Designing a minibinder against a SinR-like protein

The target is a SinR-like protein from Enterobacterales.

Target sequence: MARYIITYDLVNRKDYGPLIERIKKYRKWAHPLESVWIVMTDDSATKIRDDLKNCLDNDDKVLVMKTTQGASWSGLNNNVSEWIKNNPAS

Starting minibinder: QSLRERVRRLAYEQQEDFERQIREAARAEGKKGPSPALLAKFRKAFERELAEVLKNVSKDDERSVYRLAYRAGDNAEQNLFGDGDGLRRAILAQ

Computed backbone of the complex, before any changes:
């Protein structure tokens, strides 16, 4: 199981509900920043991107990147901080 | 309908959807449903987060309506359960 950062740039007045629901189906997730999620999955970065694109418009942008173990942060919610500590990159 | 009223309405729609998901997760674990105490904790956390969101709503911030509307439910879920595995654990512990 690998750890991925998902980040997106969504255009205007769009209902983001379906995108959020799709991301939460990974069951192991954190939402550290408004447009940034971290997930754990056995899926590839390409499969994650393809699955998320089904929830996006042509103008929307998404980036999926596998992380290494190294991480540093400031100002995050305590539950998010604990999640990152408890879900290390493989 | 004012921006504040739209944000509140959409937030409660998301909250109802999440409670439905909690019930479905409980049934998937062989439970009749989540305990009343678990639901009450979620509702209380949701109301606290929604109150904070509504303090910051601006009449001129129409671009933010979905972002603001989903913040309360998302924060409540993350604070109480962390993620989907956390919800599953909370259901099994009841």
């Amino acid at each position: 199981m690998a750890r991925y950062i998902i980040t997106y740039d969504l255009v205007n007045r769009k209902d983001y509900g379906p995108l959020i629901e799709r991301i939460k189906k990974y069951r192991k997730w954190a939402h550290p920043l408004e447009s940034v999620w971290i997930v754990m999955t056995d899926d590839s970065a390409t499969k994650i991107r393809d699955d998320l694109k089904n929830c996006l418009d042509n103008d929307d942008k998404v980036l999926v990147m596998k992380t290494t173990q190294g991480a540093s942060w400031s100002g995050l919610n305590n539950n998010v901080s604990e999640w990152i500590k408890n879900n290390p990159a493989s | 309908q004012s921006l504040r009223e739209r944000v509140r309405r959409l937030a409660y729609e998301q909250q109802e959807d999440f409670e439905r998901q909690i019930r479905e997760a409980a049934r998937a674990e062989g439970k009749k449903g989540p305990s009343p105490a678990l639901l009450a904790k979620f509702r209380k956390a949701f109301e606290r987060e929604l109150a904070e969101v509504l303090k910051n709503v601006s009449k001129d911030d129409e671009r933010s309506v979905y972002r603001l509307a989903y913040r309360a439910g998302d924060n409540a879920e993350q604070n109480l359960f962390g993620d989907g595995d956390g919800l599953r654990r909370a259901i099994l512990a009841q």

Every structure and outcome described here comes from computational prediction, and none has been measured.

The first variant is N75R/D83N/G84N, changing a residue in the binder's third helix, one in the following loop and one in the fourth helix. The starting design has no reliable placement on the target, so the old residues have no contacts to describe. Computed binding goes up, and this becomes the working design. Binder Asn84 hydrogen bonds to the target's Arg27 and Trp29 backbone and to its Trp83, while lying against Arg27, Lys28 and Trp29. Binder Asn83 rests on target Ala30 and Trp83 and bonds to the Asn79 backbone, whereas Arg75 finds no lasting partner. An amide can both donate and accept hydrogen bonds, so the asparagines plausibly anchor the binder, though their separate shares are unknown.

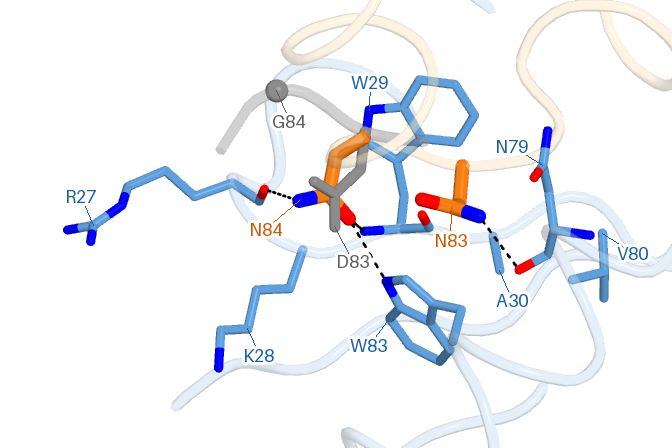
D83N and G84N near target Arg27, Trp29, Ala30, Asn79 and Trp83, with old side chains in gray, new ones in orange and target residues in blue. Only one of the repeated predictions is pictured each time, with dashes for its possible hydrogen bonds; the text counts only contacts that most of the models share.

Next is D74V, in the third helix, where the aspartate hydrogen bonds to target His31. The substitution is expected to enhance affinity and is kept. Valine lies against the same histidine, and binder Tyr70 gains a hydrogen bond to the backbone of target Gly17. Burying a charge means stripping away its water, so a nonpolar side chain probably suits this spot better, even at the price of a hydrogen bond.

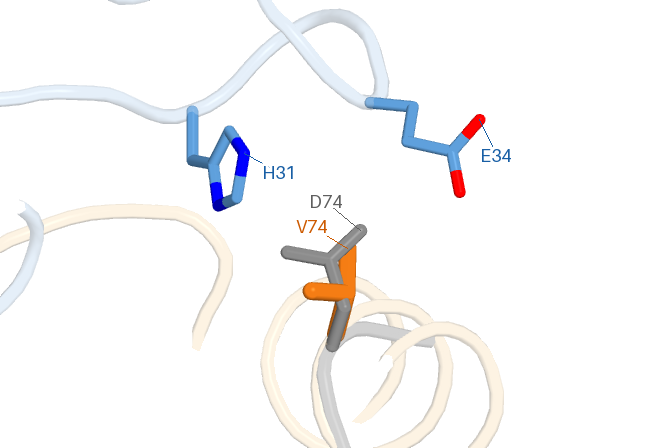
D74V beside target His31 and Glu34.

F18M/L68A/L87F spans three helices. Binder Phe18 and Leu68 have no consistent contact with the target, and Leu87 only grazes its Trp29. The variant underperforms in silico. Phe87 does settle against Trp29, but binder Gln21 loses a hydrogen bond to target Lys24, and Tyr70 loses its bond to Gly17. Met18 and Ala68 stay clear of the target, and replacing the larger residues there may loosen the binder's own packing.

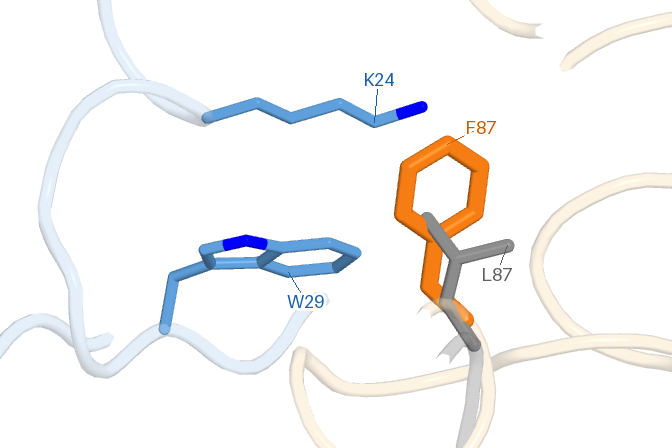
L87F with target Lys24 and Trp29.

Y66R/Q78L alters both ends of the third helix. Binder Tyr66 lies against target Arg13 and Lys14, while Gln78 contacts target His31 and hydrogen bonds to its backbone. Predicted binding is reduced. Arg66 keeps those neighbors and bonds to the Arg13 backbone, but it brings positive charge to an already positive patch. Leu78 hardly reaches His31, and its side chain cannot form hydrogen bonds. Either change could be responsible.

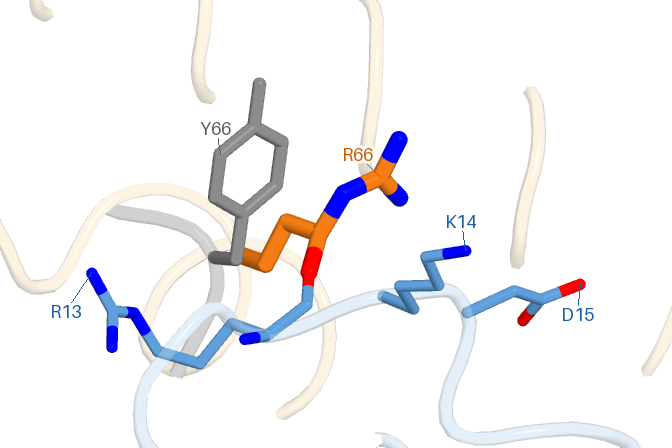
Y66R next to target Arg13, Lys14 and Asp15.

In V74M/R75N/N84G, the binder's Val74 rests on target His31, Arg75 has no regular partner, and Asn84 holds the target's Arg27 to Trp29 stretch along with Trp83. The combination is computed to be unfavorable. Met74 reaches target Ile20 as well as His31, and Asn75 remains unengaged. Gly84, however, retains only a backbone-to-backbone bond with Trp29, and binder Gln78 lets go of His31. Removing the asparagine side chain at 84 looks like the main cost, and it could mask a benefit from methionine.

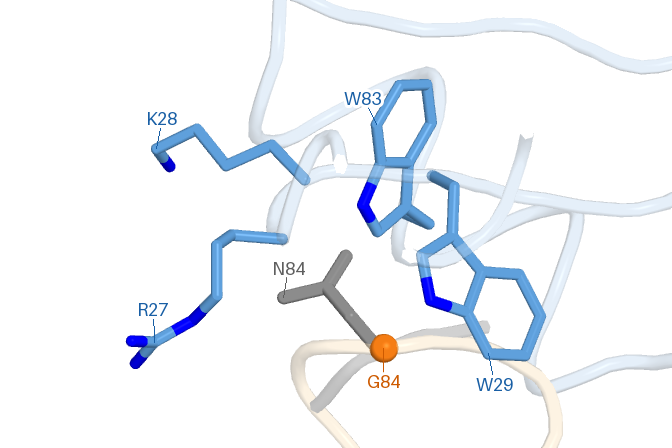
N84G by target Arg27, Lys28, Trp29 and Trp83.

L10E replaces a leucine in the first helix that makes no sustained contact with the target. Computed binding goes down. Glu10 is also out of contact. Elsewhere the first helix picks up packing on target Gly17 and Ile20, while binder Tyr70 drops its bond to Gly17. These shifts offer no clear explanation.

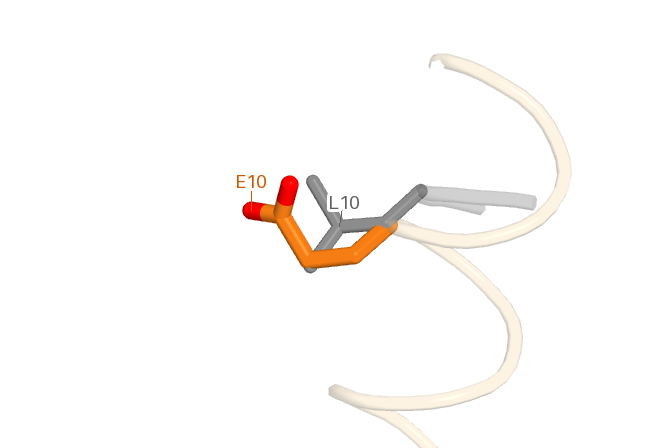
L10E, with no target residue near enough to show.

D17N/E77S/N84V changes three polar residues. Binder Asp17 sits near the like-charged target Asp15, Glu77 forms a salt bridge with target Lys24 and a hydrogen bond with His31, and Asn84 has its network around target Trp29. This set is expected to reduce affinity. Asn17 turns a repulsion into a hydrogen bond with Asp15, but Ser77 scarcely reaches Lys24. Val84 keeps the backbone bond and some packing, with no side-chain hydrogen bonds. The losses at 77 and 84 probably outweigh any gain at 17.

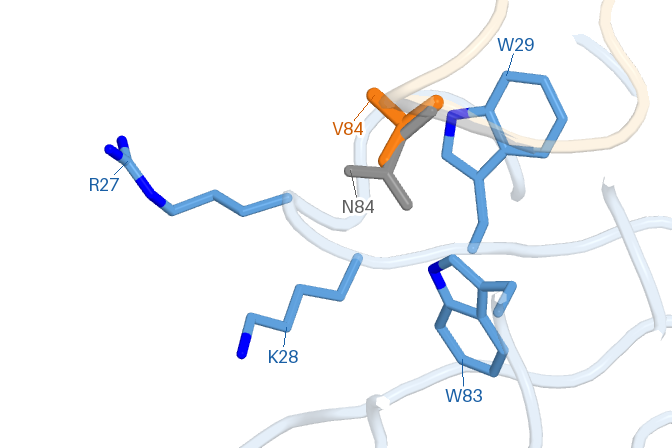
N84V against target Lys28 and Trp29, with Arg27 and Trp83 nearby.

V53I/V74D/N84G combines a change at binder Val53, in the second helix and away from the target, with changes at the His31 contact of Val74 and at the Asn84 network. It underperforms the working design in silico. Ile53 stays off the interface, Asp74 hydrogen bonds to target His31, and Gly84 again keeps just its backbone bond. Binder Tyr70 loses contact with target Tyr16 and Gly17. A new salt bridge from binder Glu29 to target Arg27 apparently cannot offset the return to the starting residues at 74 and 84.

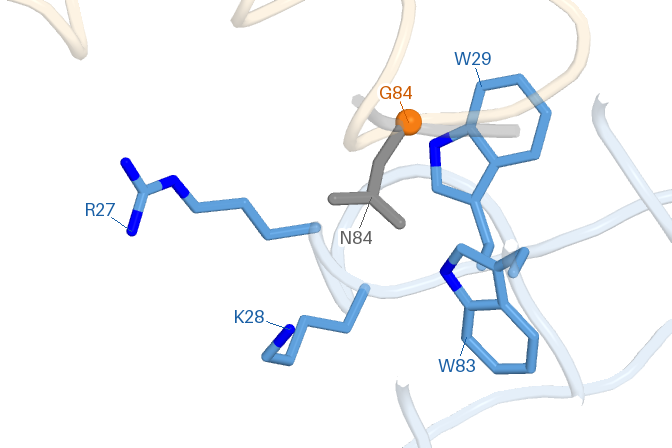
N84G with target Arg27, Lys28, Trp29 and Trp83.

R67E/Y70L/E77M runs along the third helix. Binder Arg67 brushes target Tyr16 and Glu34, Tyr70 lies on Tyr16 and Ile20 and bonds to Gly17, and Glu77 engages Lys24 and His31. Predicted binding falls sharply, and the binder no longer has a dependable placement. With no new contacts to read, the cause is open: the variant puts negative charge near target Glu34, removes an aromatic ring and gives up a salt bridge all at once.

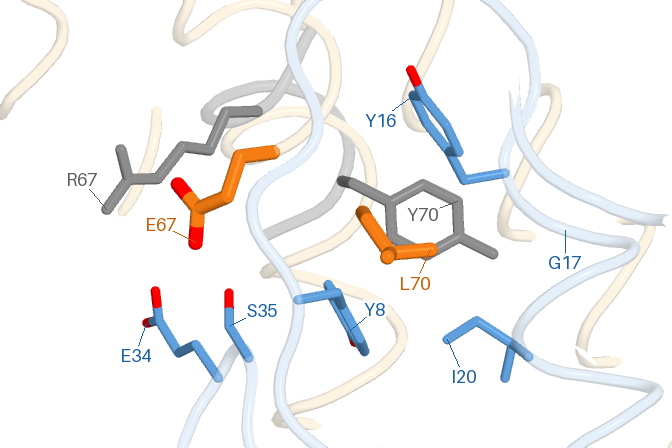
Y70L and R67E near target Tyr16, Gly17, Ile20 and Glu34.

Q15R swaps a first-helix glutamine that has no persistent target contact. Predicted binding is essentially unchanged, and the working design keeps its glutamine. The arginine finds no partner either, as would be expected of a position outside the interface.

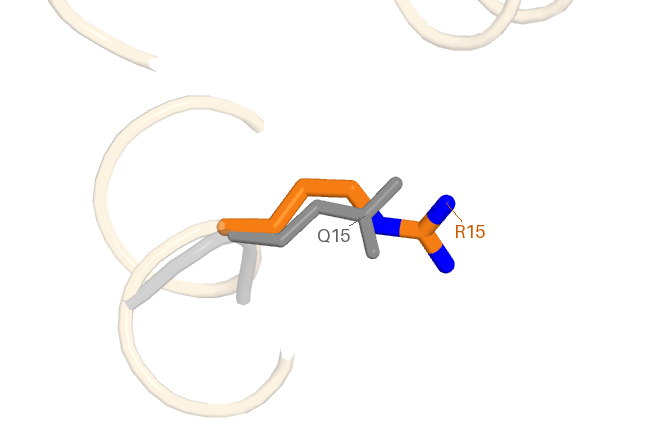
Q15R, with no target residue within drawing range.

L10E/G86A pairs the earlier first-helix substitution with one in the fourth helix. Neither Leu10 nor Gly86 of the binder makes steady contact. The pair outperforms the working design in silico, and both are carried forward. Ala86 rests against target Asn79, while Glu10 still touches nothing on the target. Binder Tyr70 trades its Gly17 bond for one to target Tyr8 and contacts Glu34. Because L10E alone was unfavorable in the same background, the gain most likely comes from alanine, which adds a small contact and favors a helix more than glycine does.

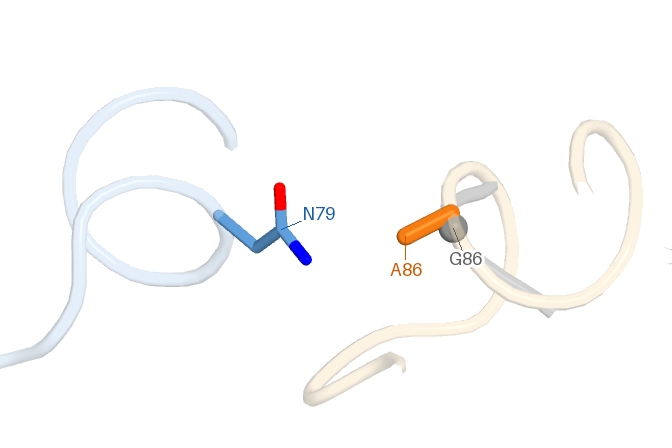
G86A beside target Asn79.

Q1S/R88F/R89T works at the ends of the binder. Gln1 and Arg88 have no stable target contacts, and Arg89 just skims target Asn79. The result is computed to be unfavorable. None of the new residues engages the target, and binder Tyr70 slips off target Glu34. Such small changes in contact leave the decline largely unexplained.

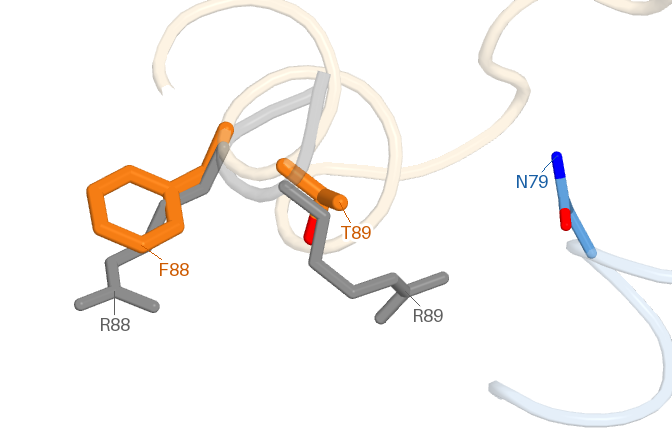
R89T and R88F near target Asn79.

E77I/G82T involves the third helix and the loop after it. Binder Glu77 contacts target Lys24, Trp29 and His31, and Gly82 makes a backbone-to-backbone hydrogen bond with His31. Computed binding drops steeply, with no trustworthy placement remaining. Isoleucine cannot replace the salt bridge, and threonine may not fit a loop shape that glycine allows, but the two effects cannot be separated.

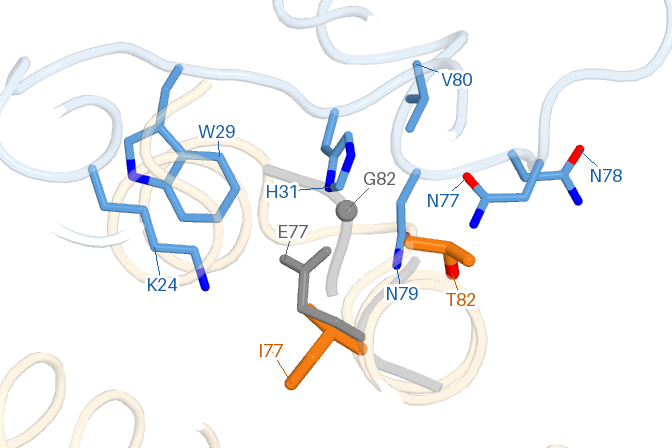
E77I and G82T near target Lys24, Trp29, His31 and Asn79, with the variant laid onto the earlier design's pose.

E24D/G73V changes binder Glu24 in the first helix and Gly73 in the third, neither of which consistently touches the target. The variant is expected to reduce affinity greatly. Asp24 lies near the like-charged target Glu21, and binder Gln21 stops packing on target Lys24. Val73 makes no target contact. Repulsion may contribute, and valine could crowd the binder's own helices where glycine left room, though the contacts alone do not account for so large a drop.

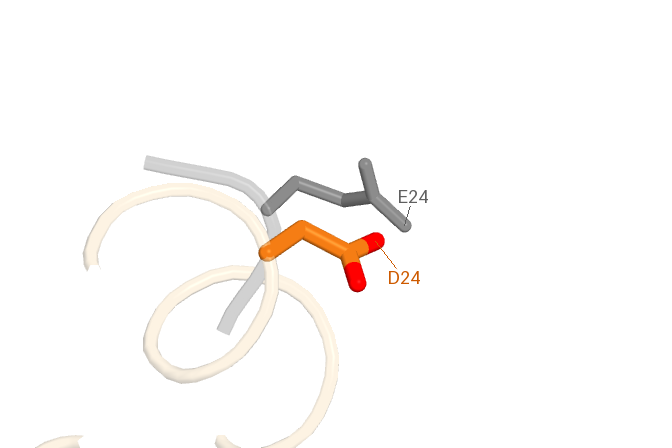
E24D, with no target residue close enough to appear.

In Q21M/R63K/V74L, binder Gln21 lies against target Glu21 and Lys24 and hydrogen bonds to the lysine, loop residue Arg63 is unengaged, and Val74 contacts target His31. Predicted binding is improved, and all three enter the working design. Met21 and Leu74 both extend onto target Ile20 while keeping their earlier neighbors, and Lys63 lightly touches target Asn12. Binder Gln14 gains a bond to the backbone of target Lys14, and Tyr70 switches back from Tyr8 and Glu34 to Gly17. Covering Ile20 with longer nonpolar side chains is a plausible reason, although no substitution is isolated.

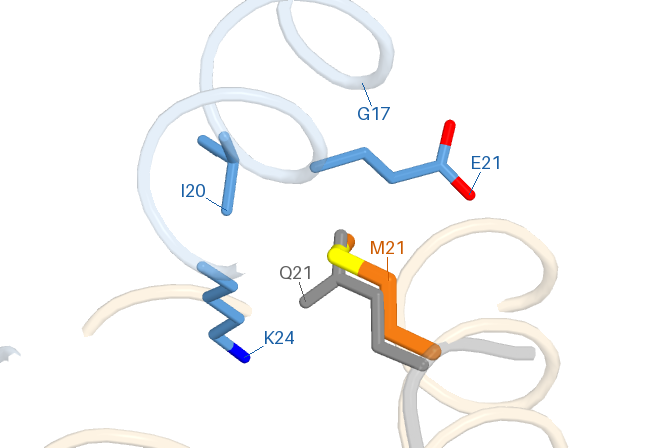
Q21M among target Gly17, Ile20, Glu21 and Lys24.

R67Y/N83L replaces binder Arg67, which rests on target Tyr16, and Asn83, which contacts target Ala30 and Trp83 and bonds to the Asn79 backbone. It underperforms in silico by a wide margin. Tyr67 adds hydrogen bonds to target Glu34 and Ser35, and Leu83 extends its packing to Asn79 and Val80 but loses the hydrogen bond. Meanwhile the binder's first helix gives up the Gln14 bond, the Met21 contact with Ile20 and a salt bridge from its Arg20 to target Glu21. The local gains may come at the expense of how the whole binder sits.

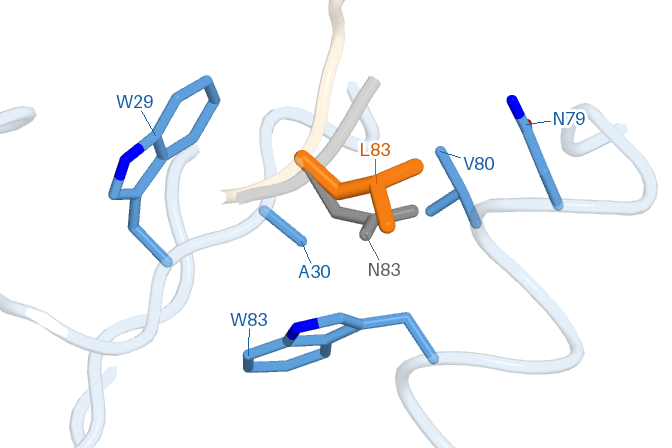
N83L with target Ala30, Asn79, Val80 and Trp83.

R67I/Q78H starts from the same Arg67 contact with target Tyr16, and from binder Gln78, which bonds to the backbone of target His31 and Pro32 and, through its own backbone, to Asn77. The pair is computed to be strongly unfavorable. Ile67 still touches Tyr16, and His78 packs and bonds with His31, but the binder shifts on the target. Its Gln14 and Tyr70 lose their backbone partners, and Leu74 leaves Ile20. Glutamine's bonds may help set the binder's position, though the change at 67 could also be to blame.

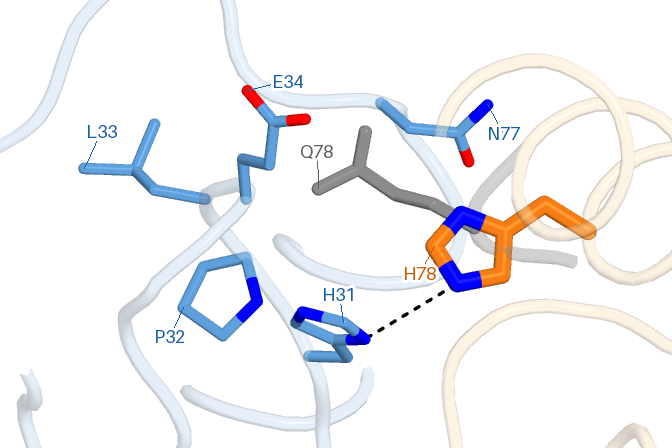
Q78H near target His31, Pro32 and Asn77.

R20N/E77Q/N84L changes the binder's Arg20, salt-bridged to target Glu21, its Glu77, salt-bridged to target Lys24, and its Asn84, bonded to target Arg27, Trp29 and Trp83. Predicted binding is severely reduced, and no reliable placement survives. Removing both charge pairs along with the amide at 84 probably takes away too much of what orients the binder.

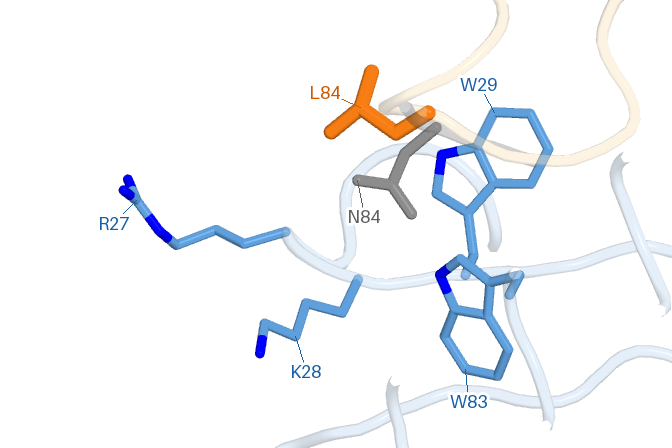
N84L near target Arg27, Lys28, Trp29 and Trp83.

The best design overall is the one produced by Q21M/R63K/V74L. Relative to the start it carries L10E/Q21M/R63K/D74L/N75R/D83N/G84N/G86A. Its computed binding is far better, and its interface is predicted with confidence.

Final minibinder: QSLRERVRREAYEQQEDFERMIREAARAEGKKGPSPALLAKFRKAFERELAEVLKNVSKDDEKSVYRLAYRAGLRAEQNLFGNNDALRRAILAQ

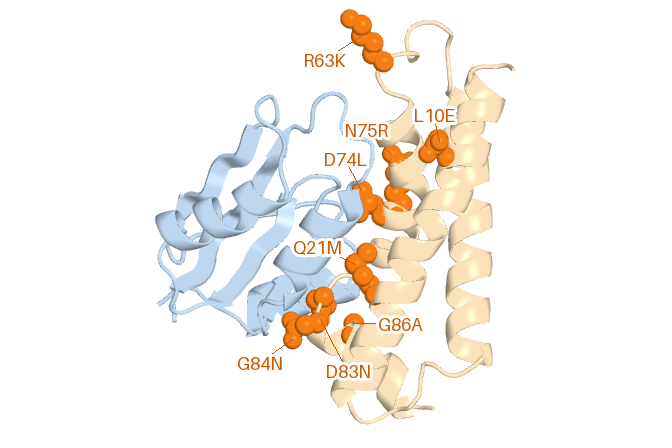
The final complex, with the target in pale blue, the binder in pale orange and side chains that differ from the start as orange spheres.

Against this target, the predictions favor polar anchors combined with a nonpolar patch. The anchors are binder Asn84, bonded to the target's Arg27 and Trp29 backbone and to Trp83, Asn83 at the Asn79 backbone, and Gln78 and Gly82 at the His31 backbone. Binder Glu77 pairs with target Lys24, Arg20 with Glu21, and Arg71 with Glu34. The patch centers on target Ile20, covered by the binder's aromatic Tyr70 and nonpolar Met21 and Leu74. Binder Tyr66 and Arg67 lie on target Lys14 and Tyr16 respectively, and a small alanine at 86 fits against target Asn79.

The predictions disfavor aspartate at binder position 74, loss of the amides at 78, 83 and 84, loss of the charge at 77, and larger residues in place of the glycines at 73 and 82. Most of this evidence comes from combined substitutions, so individual assignments remain tentative. Extra contacts at one position are not enough to raise computed binding when the anchors or the packing elsewhere are lost.